# Substitutions in a nanobody modelled against a DUF7768 domain-containing protein

The starting design was a 117-residue nanobody (VHH), modelled against a helical surface of a DUF7768 domain-containing protein. All structures, and all verdicts on whether binding rose, fell or held steady, came from computation rather than measurement.

Target sequence: MKKVYICSPYRPTGQNPEAERKRNVEKAQTACRLAIDAGYLPLAPHLYFTQMLNDDELFERFLGMAYGSLWLDEADEMWVIGTELSDGMKQELEYARKKNIPVTMKKV

Starting nanobody sequence: QVQLQESGGGLVQAGGSLRLSCKASGIDLSTYFMTWYRQAPGKERELVALIFFEGLRDTVDSVKGRFTISRDNVQNTVYLEMNNLKPEDTAVYYCNAFDPERYVHYWGQGTQVTVSS

This is the structural model for those sequences.
Amino acid sequence: MKKVYICSPYRPTGQNPEAERKRNVEKAQTACRLAIDAGYLPLAPHLYFTQMLNDDELFERFLGMAYGSLWLDEADEMWVIGTELSDGMKQELEYARKKNIPVTMKKV
Amino acid sequence: QVQLQESGGGLVQAGGSLRLSCKASGIDLSTYFMTWYRQAPGKERELVALIFFEGLRDTVDSVKGRFTISRDNVQNTVYLEMNNLKPEDTAVYYCNAFDPERYVHYWGQGTQVTVSS
């Protein structure tokens, strides 16, 4: 079974952070469902580690991102969700390119 | 064997600037989660700034806009540029390398920064 890393925004950037975070989570969940329906195992670190780590604490945020990179090492490909890339998404995309992980842009 | 050596500390007037260096040996910095911590007398050691594998970086709010972490992978060195220093920045500053796969921290010996008013 192929594994796909779901690269999508999590952190809010606007003035309504709770609503934005909720929409980002829902978008990531939708992308995971598309992956499941296509026969992939989705890897979504920002849906998982943010439940146990406080993304508002600097070390914990970056620890979650480090764990995400370890999961990305296990992925067969990456799906980038949407057209606006957050700083975290840019870092993940650069990492994937350096590791020669195939990248596909997806709309959800 | 991993070794981290800080340098660049010293005495500086309030409003001044310093650049701390952390020279690493025994590791390739590009694969490590690098941080600066500081410890003021009688206080707990606190995180100041960190830089991720591919250069994503941030600082804690108390130093945002004044401190910048950076790295030079050719020299295997991490920097902390400190501007607009305040007396409350007085502390021993420690370099830390974190290996997330092994969950291991490596520490330098620290460098003293003293900011006079």

Numbering was sequential along each chain, with no antibody scheme applied. The nanobody covered a hydrophobic stretch of the target comprising Leu58, Phe59, Phe62, Leu63, Met65, Ala66 and Leu70. It did so mainly with Phe33 in CDR1, Leu47 in the framework, Leu50, Phe52 and Leu56 in CDR2, and Phe98, Pro100, Glu101, Tyr103 and His105 in CDR3. Its Phe53 lay against target Ser69 and Tyr95, while its Glu54 and Asp58 formed salt bridges with target Lys98 and Arg61, respectively. Each step altered the working design, meaning the best design up to that point.

Step 1. The F33V+L56Y variant was predicted to bind about as well as the starting design. In CDR1, Phe33 had packed against target Phe59 and Phe62, whereas the smaller valine only grazed Phe62. In CDR2, Tyr56 kept the leucine's contacts with target Phe62, Met65 and Gln91, reached Asp87 and hydrogen-bonded to Arg61. A loss at one position may have offset a gain at the other. Neither substitution was kept.

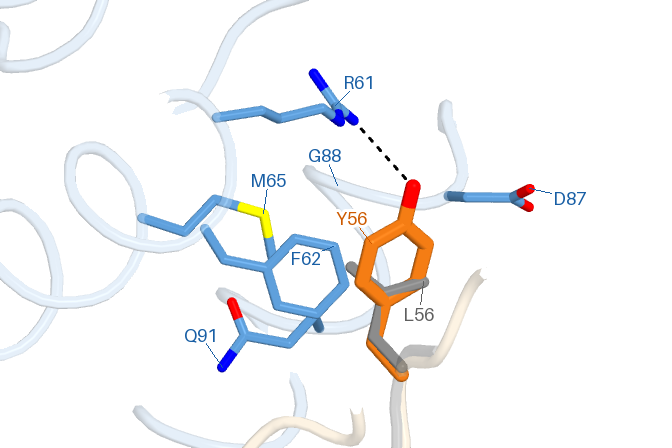
L56Y near target Arg61, Phe62, Met65, Asp87 and Gln91, with the old side chain gray, the new one orange and target residues blue. Only one of the repeated predictions is pictured each time, with dashes for its possible hydrogen bonds; some don't hold up in repeat predictions, and the text doesn't count them.

Step 2. In the computational screen, F33I+F53R was predicted to strengthen binding. Ile33 gave up target Phe59 but packed against Phe62, Leu63 and Ala66. In CDR2, Arg53 replaced a ring that had only rested on target Ser69 and Tyr95. It hydrogen-bonded to both, including the Ser69 backbone, and formed a salt bridge with target Asp73. A long, positively charged side chain plausibly suited this polar spot, although the two substitutions were not tested apart. Both entered the working design.

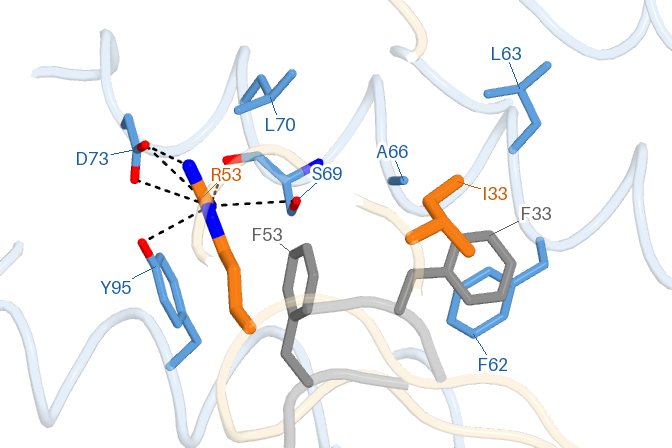
F33I+F53R with target Phe62, Leu63, Ala66, Ser69, Asp73 and Tyr95.

Step 3. G55W made the nanobody a better predicted binder. Gly55 in CDR2, having no side chain, had scarcely reached target Gln91. Tryptophan packed against target Ser69, Gln91, Glu92 and Tyr95, and its broad ring probably helped by burying surface that had been left uncovered. The substitution was carried forward.

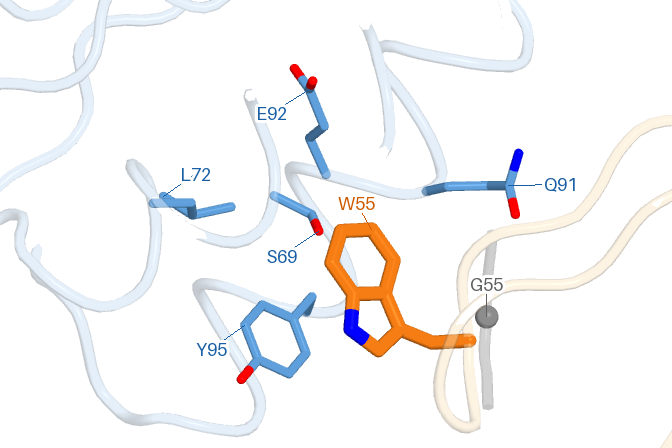
G55W with target Ser69, Leu72, Gln91, Glu92 and Tyr95.

Step 4. Carrying L56D, the nanobody was predicted to bind far worse than the working design. Leu56 had packed against target Phe62, Met65 and Ala66, of which aspartate retained only Met65. Nearby, the nanobody's Arg53 lost its hydrogen bond to the backbone of target Ser69. Placing a short, charged side chain on a nonpolar surface probably cost both packing and hydration. Leu56 was retained.

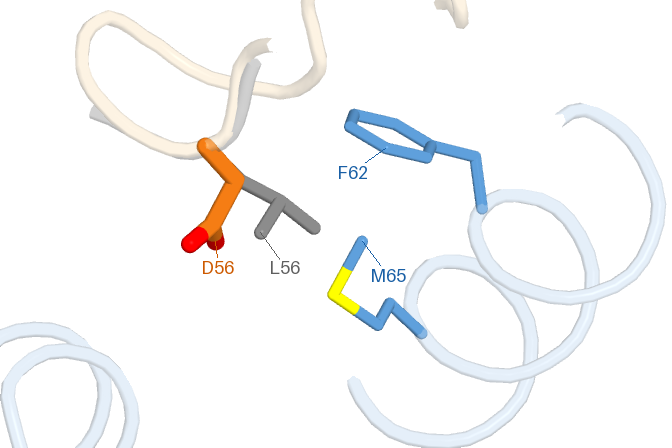
L56D beside target Phe62 and Met65, with the old binder laid onto the new pose.

Step 5. Predicted affinity fell after L50K. Leu50 in CDR2 had touched both target Phe59 and Phe62, but lysine reached only Phe62. The salt bridge from nanobody Asp58 to target Arg61 also disappeared, as did the contact of framework Val60 with target Leu58. The likely drawbacks were a charge beside the aromatic patch and the loss of Phe59 packing with nothing to replace it. The substitution was discarded.

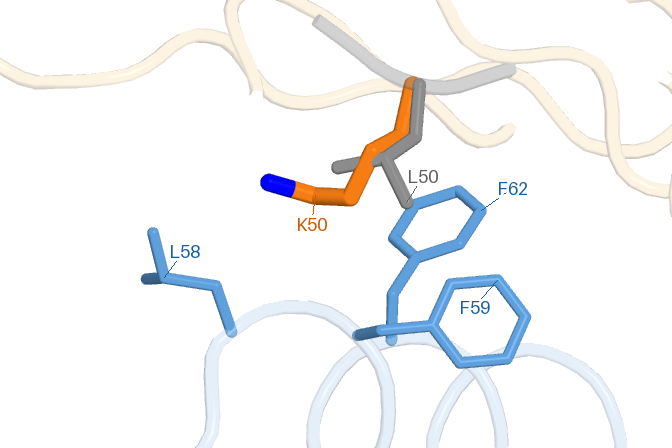
L50K with target Leu58, Phe59 and Phe62.

Step 6. Set against the working design, the L56I+F98D variant was a much weaker predicted binder. Ile56 still packed against target Phe62 and Met65, exchanging Ala66 for Ser69. In CDR3, Phe98 had rested on target Phe59, which aspartate hardly reached, and the nanobody's Ile33 lost target Leu63 and Ala66. Trading an aromatic ring for a carboxylate seemed the more disruptive change, but a cost from the branched isoleucine could not be excluded. Neither was kept.

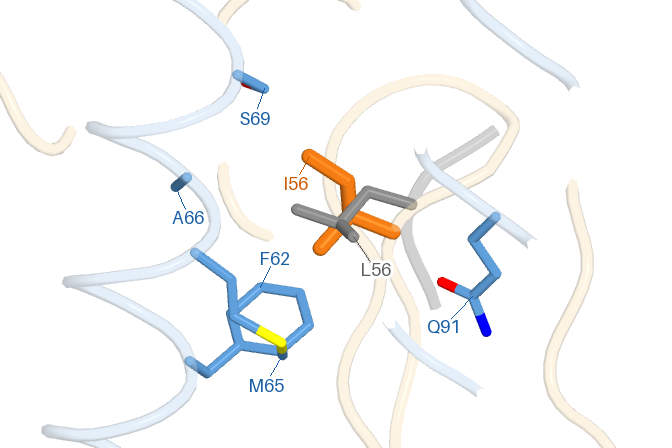
L56I with target Phe62, Met65, Ala66, Ser69 and Gln91.

Step 7. The screen predicted that I33L+F52I would greatly weaken binding. Leu33 made only marginal contact with target Phe62, where isoleucine had packed against Phe62, Leu63 and Ala66. In CDR2, Phe52 had spanned target Phe62, Ala66 and Leu70, whereas Ile52 touched Met65 and Ala66. The nanobody's Leu56 also lost target Phe62 and Ala66. Both new residues were hydrophobic, suggesting that shape mattered as well as nonpolar character. The working design was unchanged.

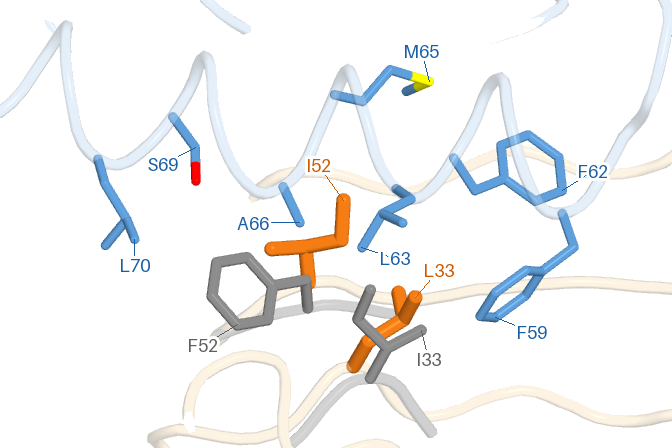
I33L+F52I with target Phe62, Leu63, Met65, Ala66 and Leu70.

Step 8. L50I+W55F left the nanobody a far poorer binder in the model. Ile50 kept the leucine's contacts with target Phe59 and Phe62, and Phe55 kept the tryptophan's except for Glu92. The nanobody's framework lost the contact of Val60 with target Leu58 and a salt bridge from Lys64 to target Asp87. The smaller ring may have contributed, but these modest changes did not fully explain so large a drop. Both substitutions were dropped.

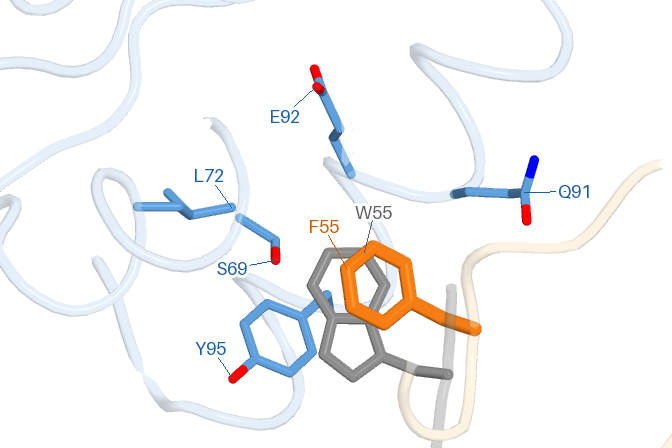
W55F with target Ser69, Leu72, Gln91, Glu92 and Tyr95.

Step 9. With L50Y+E54S, the nanobody was expected to bind worse than the working design. Tyr50 packed against target Phe62 but not Phe59. In CDR2, Glu54 by then only brushed target Tyr95, and serine made no stable contact. Nanobody Asp58, Val60 and Lys64 lost their links to target Arg61, Leu58 and Asp87, respectively. The resemblance to L50K suggested a poor fit at position 50, although E54S could have shared the cost. Neither was adopted.

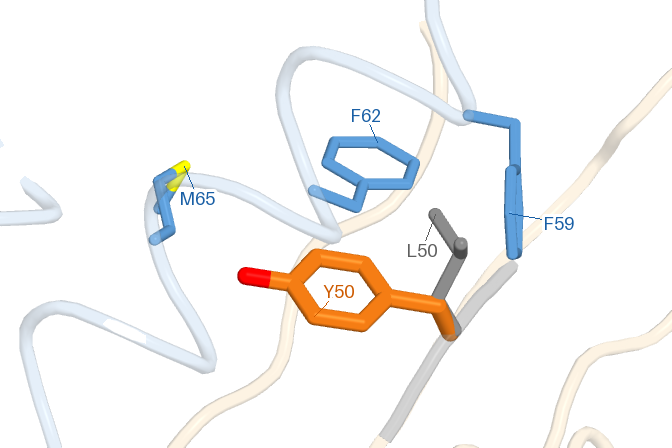
L50Y with target Phe59, Phe62 and Met65.

Step 10. Computed affinity was essentially unchanged after F98Y+P100R, both in CDR3. Tyr98 packed against target Phe59 as phenylalanine had, consistent with preservation of the ring. Pro100 had lain just within reach of target Tyr67, while Arg100 packed against target Leu63 without forming a salt bridge. The added contact brought no evident net benefit, and the pair was not carried forward.

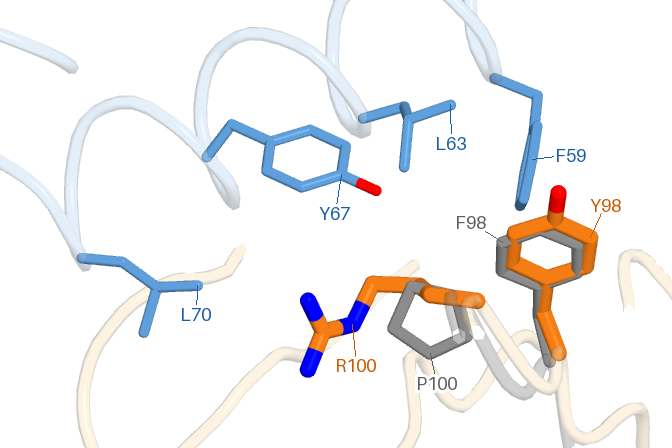
F98Y+P100R with target Phe59, Leu63, Tyr67 and Leu70.

Step 11. The R53I+R57N variant was modelled as a much weaker binder than the working design. Ile53 packed against target Tyr95 but could reproduce neither the arginine's hydrogen bonds nor its salt bridge with target Asp73. In CDR2, Arg57 had made a backbone hydrogen bond to target Gln91, whereas Asn57 only skimmed Phe62 and Gln91. The salt bridges to target Arg61 and Asp87 were also lost. This broad loss of polar interactions probably explained the result. Both arginines were retained.

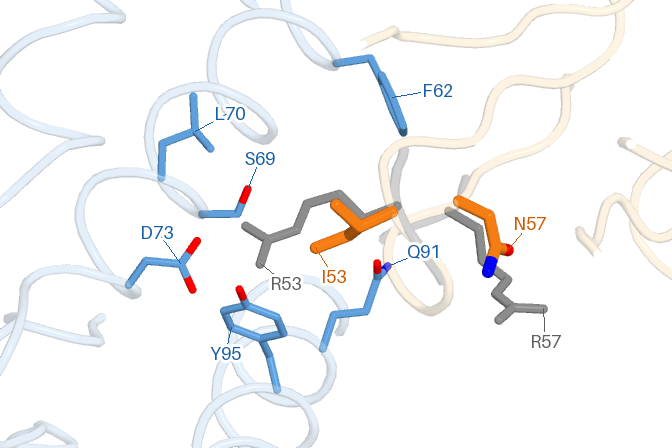
R53I+R57N with target Phe62, Ser69, Asp73, Gln91 and Tyr95.

Step 12. In the screen, R53Y+F98L was predicted to weaken binding sharply. Tyr53 packed against target Ser69 and Tyr95 and hydrogen-bonded to Asp73, but lacked the arginine's salt bridge and its bond to the Ser69 backbone. The nanobody's Trp55 lost target Ser69 and Glu92, while Leu98 still touched target Phe59. A neutral hydrogen bond may have been a poor replacement for the charge pair, although loss of the ring at position 98 could also have mattered. Neither substitution was kept.

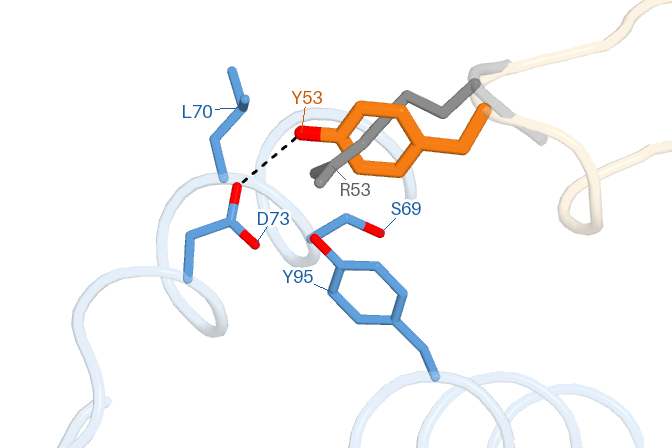
R53Y with target Ser69, Leu70, Asp73 and Tyr95.

Step 13. W55T+F98W made the nanobody a weaker predicted binder. Thr55 touched target Glu94 and Lys98, abandoning the tryptophan's contacts with Ser69, Gln91, Glu92 and Tyr95. Trp98 kept target Phe59 and added Leu63, but the nanobody's His105 lost Phe59 and its Lys64 lost the salt bridge to target Asp87. Given step 3, removal of the large ring at position 55 was the likelier cause. The pair was discarded.

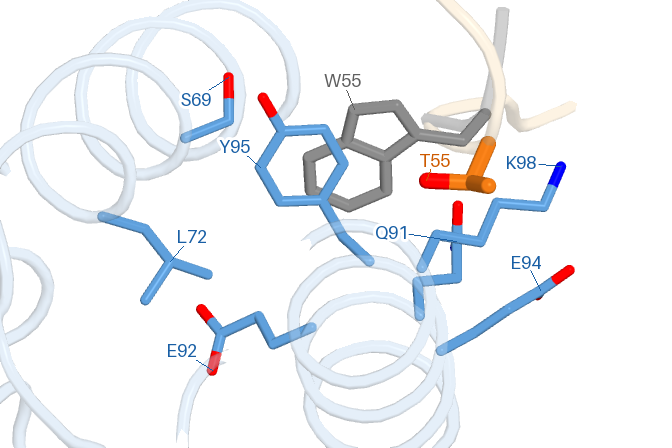
W55T with target Ser69, Gln91, Glu92, Glu94, Tyr95 and Lys98.

Step 14. Carrying F52Y, the nanobody was predicted to bind much like the working design. Tyrosine preserved the packing against target Phe62 and Ala66 and lost Leu70. Its hydroxyl gained no hydrogen bond to the target, so the shared ring probably supplied what mattered. Phe52 remained in place.

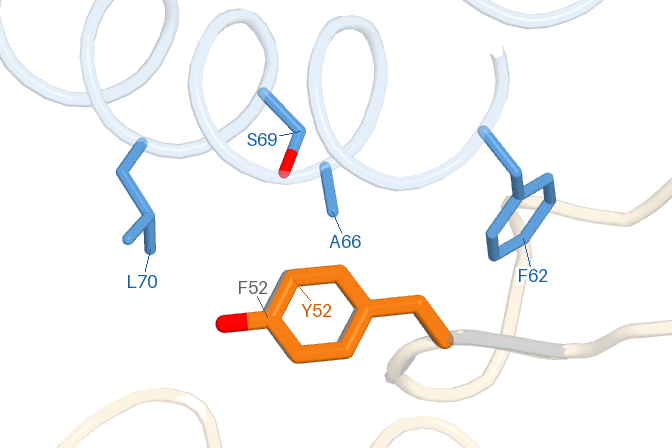
F52Y with target Phe62, Ala66, Ser69 and Leu70.

Step 15. Predicted affinity improved after T35F+L50S. Thr35 in CDR1 had barely reached target Phe59, whereas phenylalanine packed against both Phe59 and Phe62. Ser50 kept only target Phe62. Lysine and tyrosine at position 50 had also lost Phe59, but here a new ring took over that contact, and the small serine may have made room for it. Neither substitution was tested alone, and both joined the working design.

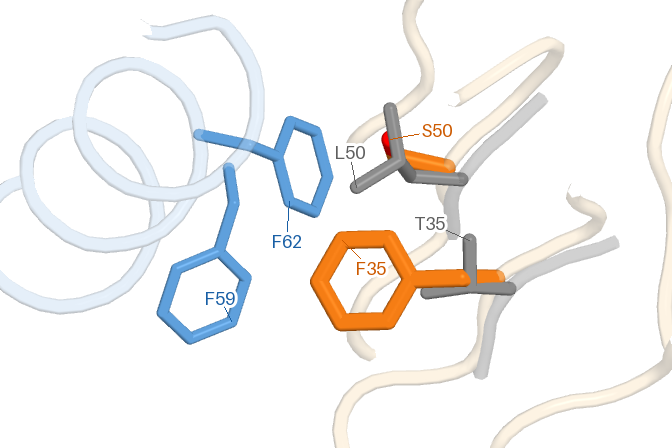
T35F+L50S with target Phe59 and Phe62.

Step 16. The R53K variant and the working design were about equivalent in predicted binding. Lysine preserved the salt bridge with target Asp73 and the hydrogen bonds to Ser69, including its backbone, but lost the bond to Tyr95. This suggested that a long side chain with a positive charge mattered more than the Tyr95 bond. Arg53 was retained.

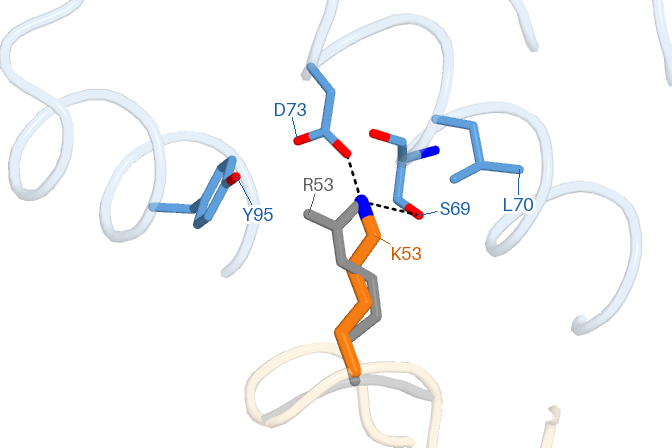
R53K with target Ser69, Leu70, Asp73 and Tyr95.

The best design overall was that of step 15, carrying F33I+T35F+L50S+F53R+G55W. It was predicted to bind far better than the starting design, and its interface was modelled with confidence.

Final nanobody sequence: QVQLQESGGGLVQAGGSLRLSCKASGIDLSTYIMFWYRQAPGKERELVASIFREWLRDTVDSVKGRFTISRDNVQNTVYLEMNNLKPEDTAVYYCNAFDPERYVHYWGQGTQVTVSS

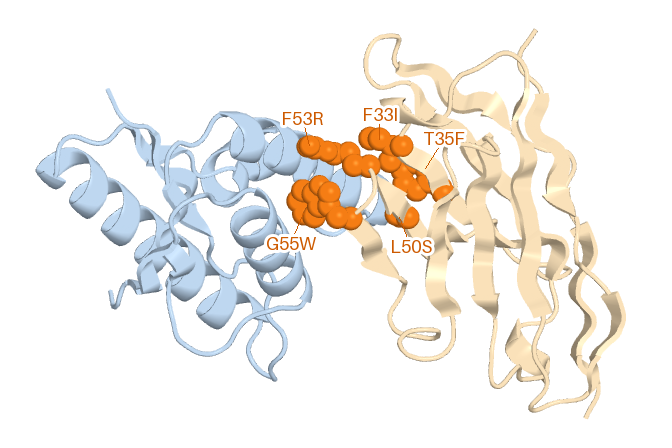
The whole final complex, with the target pale blue, the nanobody pale orange and the side chains that differ from the start as orange spheres.

The predictions favored close, nonpolar coverage of target Phe59, Phe62, Met65 and Ala66. The nanobody supplied this with Ile33, Phe35 paired with a small Ser50, an aromatic ring at position 52 (phenylalanine or tyrosine), Leu56, and Phe98, where tyrosine also appeared to be tolerated. Beside that patch, the predictions favored arginine or lysine at nanobody position 53 to engage target Asp73 and Ser69, and tryptophan at position 55 to cover target Ser69, Gln91, Glu92 and Tyr95. The nanobody's Arg57 backbone bond to target Gln91 and its Lys64 salt bridge to target Asp87 added polar support.

The predictions disfavored charge against the hydrophobic patch, most clearly aspartate at nanobody position 56 and lysine at position 50. Variants with a neutral residue at position 53, a residue smaller than tryptophan at position 55, or no ring at position 52 or 98 also fared worse, although much of that evidence came from paired substitutions. Even exchanges among hydrophobic residues accompanied large predicted losses, so side chains appeared to need the shape of this surface as well as its chemistry.